The target was a NUMOD4 motif-containing HNH endonuclease from Jeotgalibaca porci, or possibly one domain of it.

Target sequence: MYFSTEKEVWKDIEGYEGLYMVSSDGEVKRMERKVYPPNGGVGIMKERILKGNANTSGYYRVFLSKDSKVKTKYIHRLVAKHFINNNNNYKEINHINGIKEDNRVENLEWVTREENVRHALINNLSDAVLTTDEVDEILSRSEVRAKDFAKKFEVSESTIFSIRSGRTWSSYTGIK

The starting design was a 71-residue minibinder: MLEEYLRRLKLLSPAEQRRGLRRLVSQLDVDSDDDAEALVDFGMVAIEDPNSEKWEEFVGVVQIPMWDALR

Co-folded model of the target and the binder:
Amino acid sequence: MYFSTEKEVWKDIEGYEGLYMVSSDGEVKRMERKVYPPNGGVGIMKERILKGNANTSGYYRVFLSKDSKVKTKYIHRLVAKHFINNNNNYKEINHINGIKEDNRVENLEWVTREENVRHALINNLSDAVLTTDEVDEILSRSEVRAKDFAKKFEVSESTIFSIRSGRTWSSYTGIK
Amino acid sequence: MLEEYLRRLKLLSPAEQRRGLRRLVSQLDVDSDDDAEALVDFGMVAIEDPNSEKWEEFVGVVQIPMWDALR
């Protein structure tokens, strides 16, 4: 269990001001708003903490509605974008402790894709003998026998089977 | 009518629920097929939520844009 010792701060989500906010503790909330059902009445849609769900890679997302459009927003990206400077314009965000549900600002950092993969492997204590390029090849060439890739990359057949089945490297590949 | 449609989905098989959710989501302005499937997946999870918190969240996600489009 991870928690923040700092006071939680809330900010309007960019482009959704007055409609949705994100917190430094990784919470997203839908603000109270008036709604206009087809029967011509006026209702109130209450403020609600949005729980969302995880994608196959384990990253939690919420769905934001504005101007008759629905957009998917990943919680870790919302927190990093609103609370962490990105002067180097990095594209990905790492969960420092490896727990993707823990979207507190202190657990997030902007990184390159290669750094993100490396950190995920370290936190999962996964086999680090293969590169991301090699894992990508193993998955893209499913017609190649596991025995042949095992020989090529100097790993066990079990390593190839584990990658293809999603038992290992799932943080990078998204296979469940 | 949206609320009634959603309540009827809960009574159906998982396969019928997913088809109904896909039909519903296809009426929404969603950026990509991947995002549409993500929303369908959330709807399936929300149907099974014993506390109805995710169900209420999901219903709001669909109702807001549907009602906006009808104004």
């Amino acid at each position: 269990m991870y928690f923040s010792t700092e006071k939680e701060v809330w900010k309007d989500i960019e482009g959704y001001e007055g409609l949705y906010m994100v917190s430094s503790d990784g919470e997203v909330k839908r603000m109270e708003r008036k709604v206009y059902p087809p029967n011509g009445g006026v209702g109130i849609m209450k403020e609600r903490i949005l729980k969302g769900n995880a994608n196959t890679s384990g990253y939690y997302r919420v769905f934001l509605s504005k101007d008759s459009k629905v957009k998917t927003k990943y919680i870790h990206r919302l927190v990093a974008k609103h609370f962490i400077n990105n002067n180097n314009n990095y594209k990905e965000i790492n969960h420092i402790n490896g727990i993707k549900e823990d979207n507190r600002v202190e657990n997030l950092e902007w990184v390159t894709r290669e750094e993100n993969v490396r950190h995920a492997l370290i936190n999962n204590l996964s086999d680090a003998v293969l590169t991301t390029d090699e894992v990508d090849e193993i998955l893209s060439r499913s017609e190649v026998r596991a025995k042949d890739f095992a020989k090529k990359f100097e790993v066990s057949e079990s390593t190839i089977f584990s990658i293809r089945s999603g038992r290992t490297w799932s943080s990078y590949t998204g296979i469940k | 009518m949206l609320e009634e449609y959603l309540r009827r989905l809960k009574l159906l098989s998982p396969a019928e629920q997913r088809r109904g959710l896909r039909r519903l989501v296809s009426q929404l302005d969603v950026d990509s097929d991947d995002d549409a499937e993500a929303l369908v997946d959330f709807g399936m999870v929300a149907i099974e939520d014993p506390n109805s918190e995710k169900w209420e969240e999901f219903v709001g996600v669909v109702q807001i844009p549907m009602w906006d489009a009808l104004r």

The site spanned several target strands and loops, with nonpolar residues such as Val35, Met45 and Phe63 among arginines and lysines. The binder met it through helices 3 and 4 and adjoining loops. All structures and binding effects here came from computation, not measurement. Every mutation was made in the binder, starting from the best design so far.

With Asp35→Tyr/Ala69→Arg in place, the binder was predicted to fall far short of the starting design. In helix 3, Asp35 had hydrogen-bonded to target Thr72, whereas tyrosine only rested against it. In the C-terminal loop, Ala69 had made a backbone hydrogen bond to target Ser68, which arginine merely grazed. Either loss could have mattered.

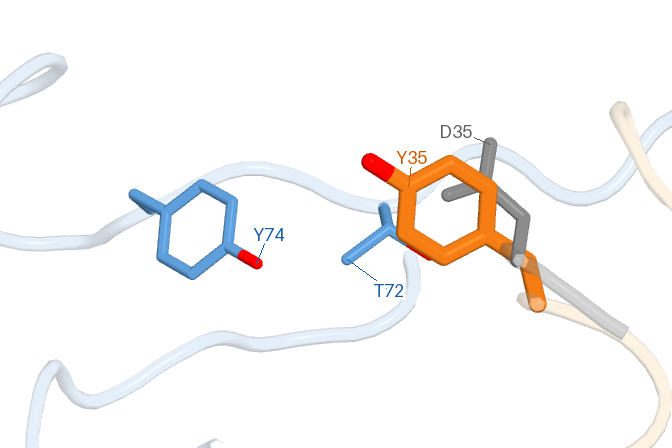
Asp35→Tyr beside target Thr72 and Tyr74, with the old side chain gray, the new one orange and target residues blue. The close-ups each come from a single predicted structure, whose polar contacts are dashed; the text follows the consensus of the predictions, so the two can differ.

For Phe42→Tyr, predicted binding went down. Both rings lay against target Gly52, Asn53 and Phe63 from helix 3, so the contacts did not explain the drop. The added hydroxyl may have been costly to bury without a good partner.

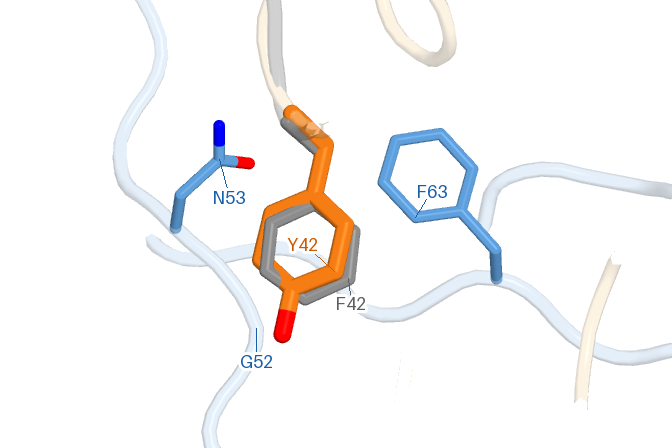
Phe42→Tyr with target Gly52, Asn53 and Phe63.

Glu57→Gln/Arg71→Tyr appeared in the model to impair binding severely. From helix 4, Glu57 had lain against target Leu50 and Lys51 and hydrogen-bonded to the backbone of Lys51 and Gly52. The terminal Arg71 had touched target Tyr36. The variant could not be placed reliably on the target, leaving its contacts and each mutation's share unknown.

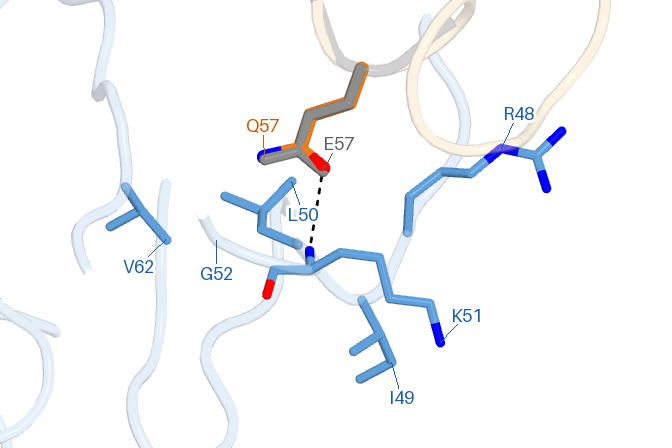
Glu57→Gln near target Leu50, Lys51 and Gly52.

The Phe42→Arg variant lost a great deal of predicted affinity. Arginine still reached target Asn53 and Phe63 but not Gly52, and binder Ala38 lost contact with target Arg61. Together with the tyrosine result, this suggested that the patch preferred a wholly nonpolar side chain.

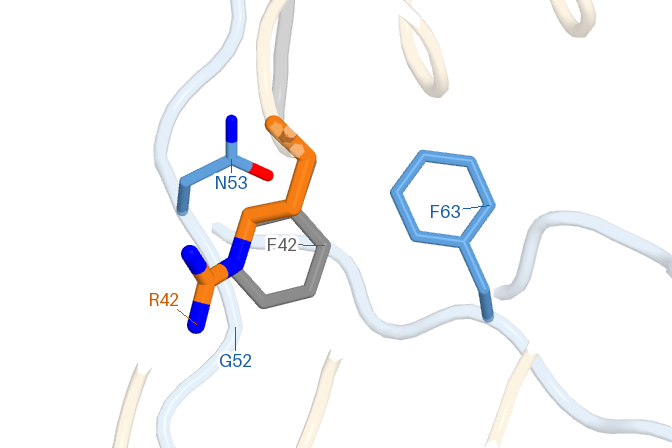
Phe42→Arg with target Gly52, Asn53 and Phe63.

With Glu57→Tyr/Ala69→Tyr in place, the binder was expected to perform far worse than the starting design. Bulky rings replaced the carboxylate that had bonded to target Lys51 and Gly52 and the small residue beside target Ser68. No dependable binding arrangement emerged, and the two effects could not be separated.

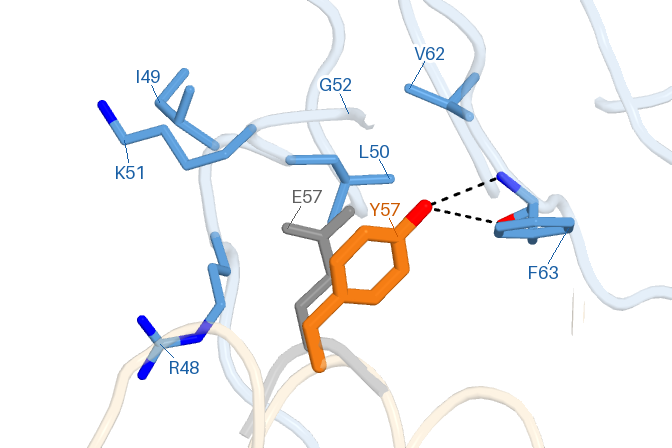
Glu57→Tyr near target Leu50, Lys51, Gly52 and Phe63.

For Asp31→Glu/Glu57→Trp, computed binding fell sharply. Asp31, in a binder loop, had rested against target Lys71, but the variant's position was too uncertain to show new contacts. Each variant lacking Glu57 had fared this way, suggesting that its carboxylate anchored the binder by accepting hydrogen bonds from the target backbone. Each also carried a second mutation, so this remained an inference.

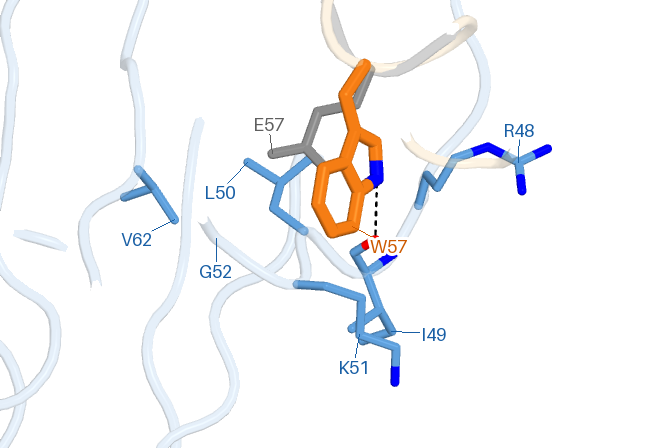
Glu57→Trp near target Leu50, Lys51 and Gly52.

Ile64→Leu appeared to improve modelled binding, and it was carried forward. Leucine in helix 4 touched the same target residues as isoleucine: Arg33, Met45 and Ser65. Nearby, however, new hydrogen bonds joined binder Pro65 to target Ser68, the backbone of binder Trp67 to that of target Tyr36, and binder Asp68 to the backbone of target Asp67. Leucine branches farther from the backbone and suits helices better, which may have let this segment settle against the target.

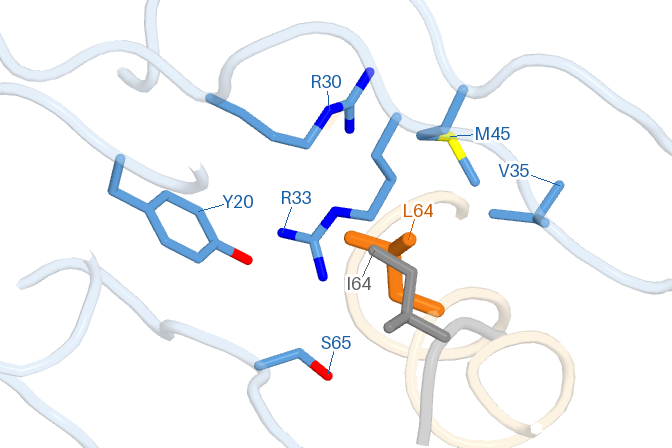
Ile64→Leu among target Arg33, Val35, Met45 and Ser65.

The Lys54→Met variant kept about the predicted affinity of the best design so far, and was set aside. In helix 4, lysine had only brushed target Gly52 and Asn53, and methionine likewise skimmed Lys51 and Gly52. The position was probably too peripheral for its charge to matter much.

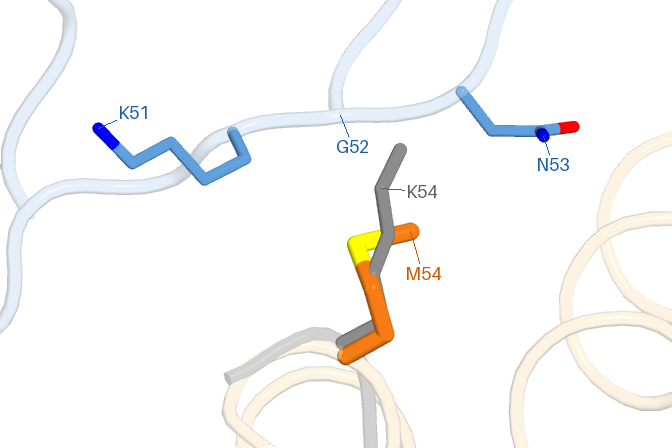
Lys54→Met near target Lys51, Gly52 and Asn53.

With Leu70→Ile in place, the binder was predicted to roughly match the best design so far, and the mutation was not kept. Leu70, in the C-terminal loop, had no consistent target contact in that design. Isoleucine reached target Tyr36, but binder Asp68 lost its hydrogen bond to target Asp67, perhaps offsetting any benefit.

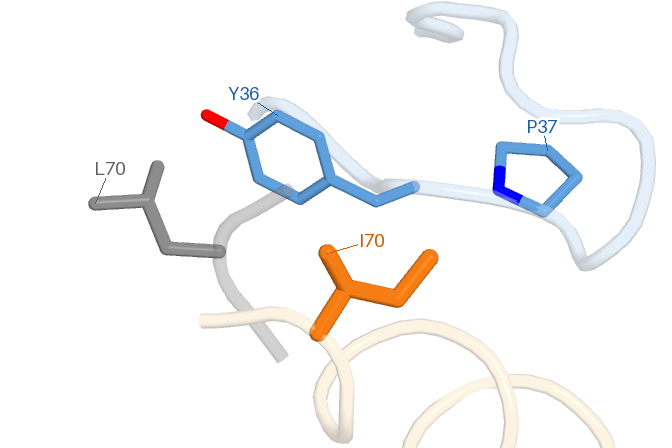
Leu70→Ile beside target Tyr36 and Pro37.

For Trp67→Leu, expected binding went down. Near the end of helix 4, tryptophan had spread across target Val35, Tyr36, Pro37 and Pro38, while its backbone bonded to that of Tyr36. Leucine retained only the Val35 contact. Proline rings stack well against aromatic faces, and the smaller side chain probably could not cover this surface.

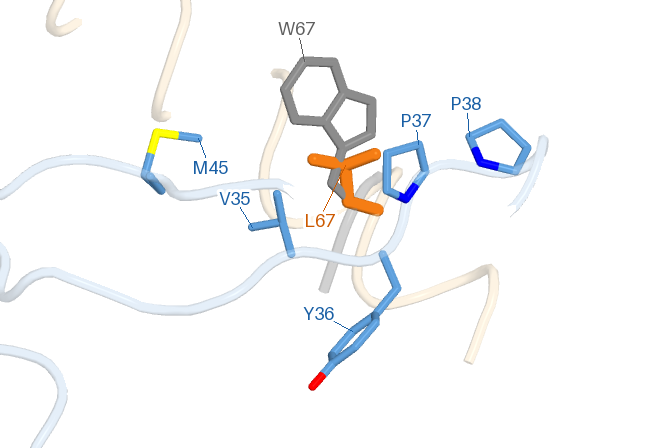
Trp67→Leu with target Val35, Tyr36, Pro37 and Pro38.

Asp35→Gln appeared to weaken computed binding. Glutamine still touched target Thr72 but lacked aspartate's hydrogen bond, as tyrosine had. The backbone bond between binder Asp31 and target Val70 also disappeared. A short carboxylate seemed better suited to Thr72 than a longer, neutral side chain.

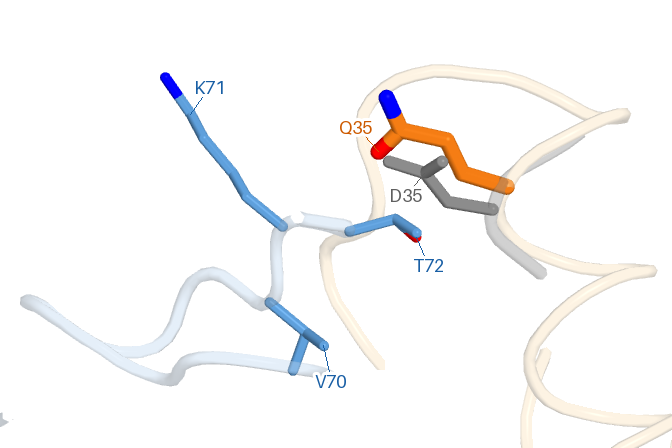
Asp35→Gln beside target Val70, Lys71 and Thr72.

The Asp68→Glu variant held about the same predicted affinity and did not replace the best design so far. At the end of helix 4, aspartate had hydrogen-bonded to the backbone of target Asp67 and Ser68. The longer glutamate kept the Ser68 bond and traded the other for a salt bridge with target Arg33 and a hydrogen bond to target Ser65, with no evident net gain.

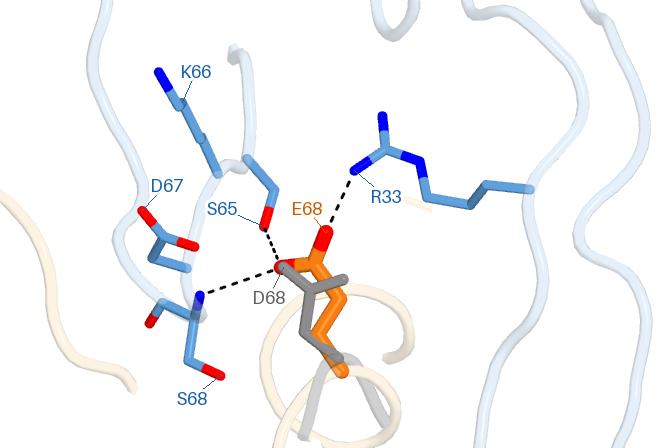
Asp68→Glu with target Arg33, Ser65, Asp67 and Ser68.

With Asp34→Glu/Asp68→Glu in place, the binder was predicted to outbind the best design so far, and both mutations were carried forward. Glu68 again bonded to target Arg33, Ser65 and Ser68, and now also lay against Lys66. Binder Glu56 formed a salt bridge with target Arg48. Because Asp68→Glu alone had been neutral, the gain seemed to require Asp34→Glu, by itself or in combination. Neither residue at position 34 contacted the target steadily, but glutamate's greater helix propensity may have stabilized helix 3.

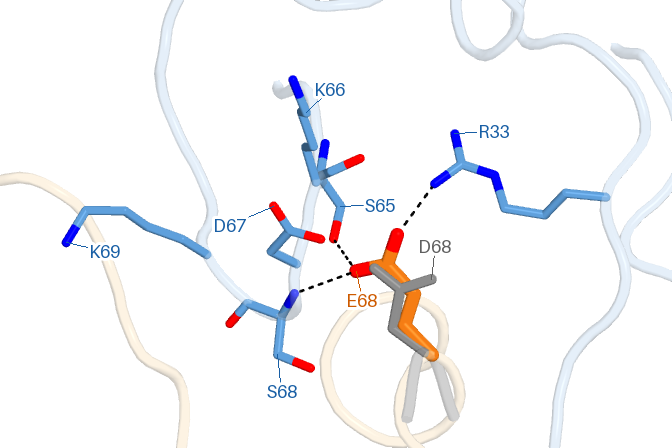
Asp68→Glu, from the double mutant, with target Arg33, Ser65, Lys66 and Ser68.

For Trp55→Phe, modelled binding stayed about level, and the mutation was not adopted. Neither ring made lasting contact with the target from this helix 4 position, which probably explained the tolerance.

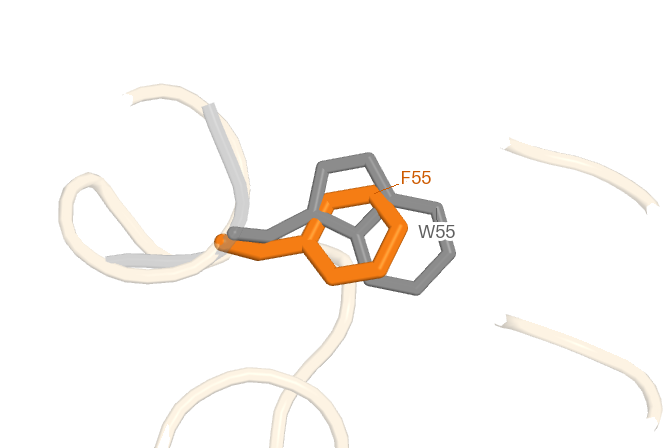
Trp55→Phe, with no target residue close enough to be drawn.

Leu70→Met appeared to impair predicted binding. In the best design so far, Leu70 now rested against target Tyr36, whereas methionine touched Pro38 instead. Binder Asp35 also lost its hydrogen bond to the backbone of target Thr72. The flexible, unbranched side chain may have held the tail less well than leucine or isoleucine.

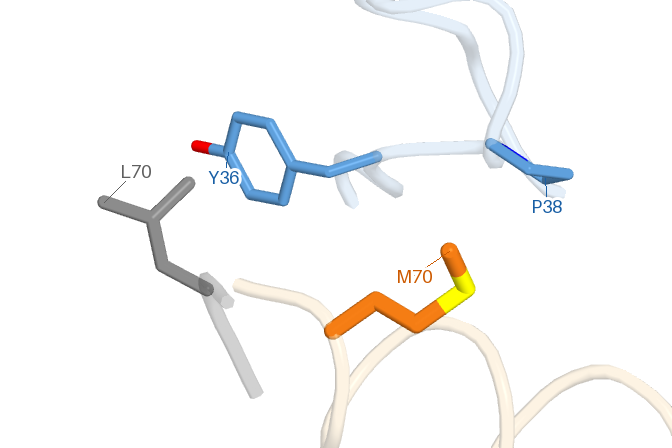
Leu70→Met near target Tyr36 and Pro38, with the old binder laid onto the new pose.

The best design overall carried Asp34→Glu/Ile64→Leu/Asp68→Glu. It was predicted to bind far better than the starting design, with a confidently modelled interface.

Final sequence: MLEEYLRRLKLLSPAEQRRGLRRLVSQLDVDSDEDAEALVDFGMVAIEDPNSEKWEEFVGVVQLPMWEALR

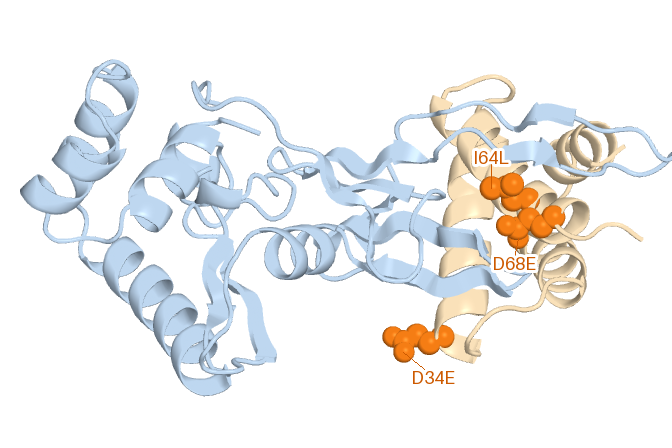
The whole final complex, with the target pale blue, the binder pale orange and the side chains that differ from the start as orange spheres.

The predictions favored a binder with nonpolar contacts at three places: Phe42 against target Phe63, alongside binder Ala38, Leu39 and Val61; Leu64 against target Arg33, Met45 and Ser65; and the broad ring of Trp67 across target Val35 to Pro38. They also favored well-placed carboxylates, namely Asp35 at target Thr72 and, on less direct evidence, Glu57 at the backbone of target Lys51 and Gly52. Glu68, bridging to target Arg33, helped only in the company of Glu34. Binder positions 54 and 55 tolerated the mutations tried, and position 70 suited leucine or isoleucine. The changes to avoid were a more polar or charged residue at 42, a smaller one at 67, methionine at 70, and loss of the carboxylate at 35 or, probably, 57.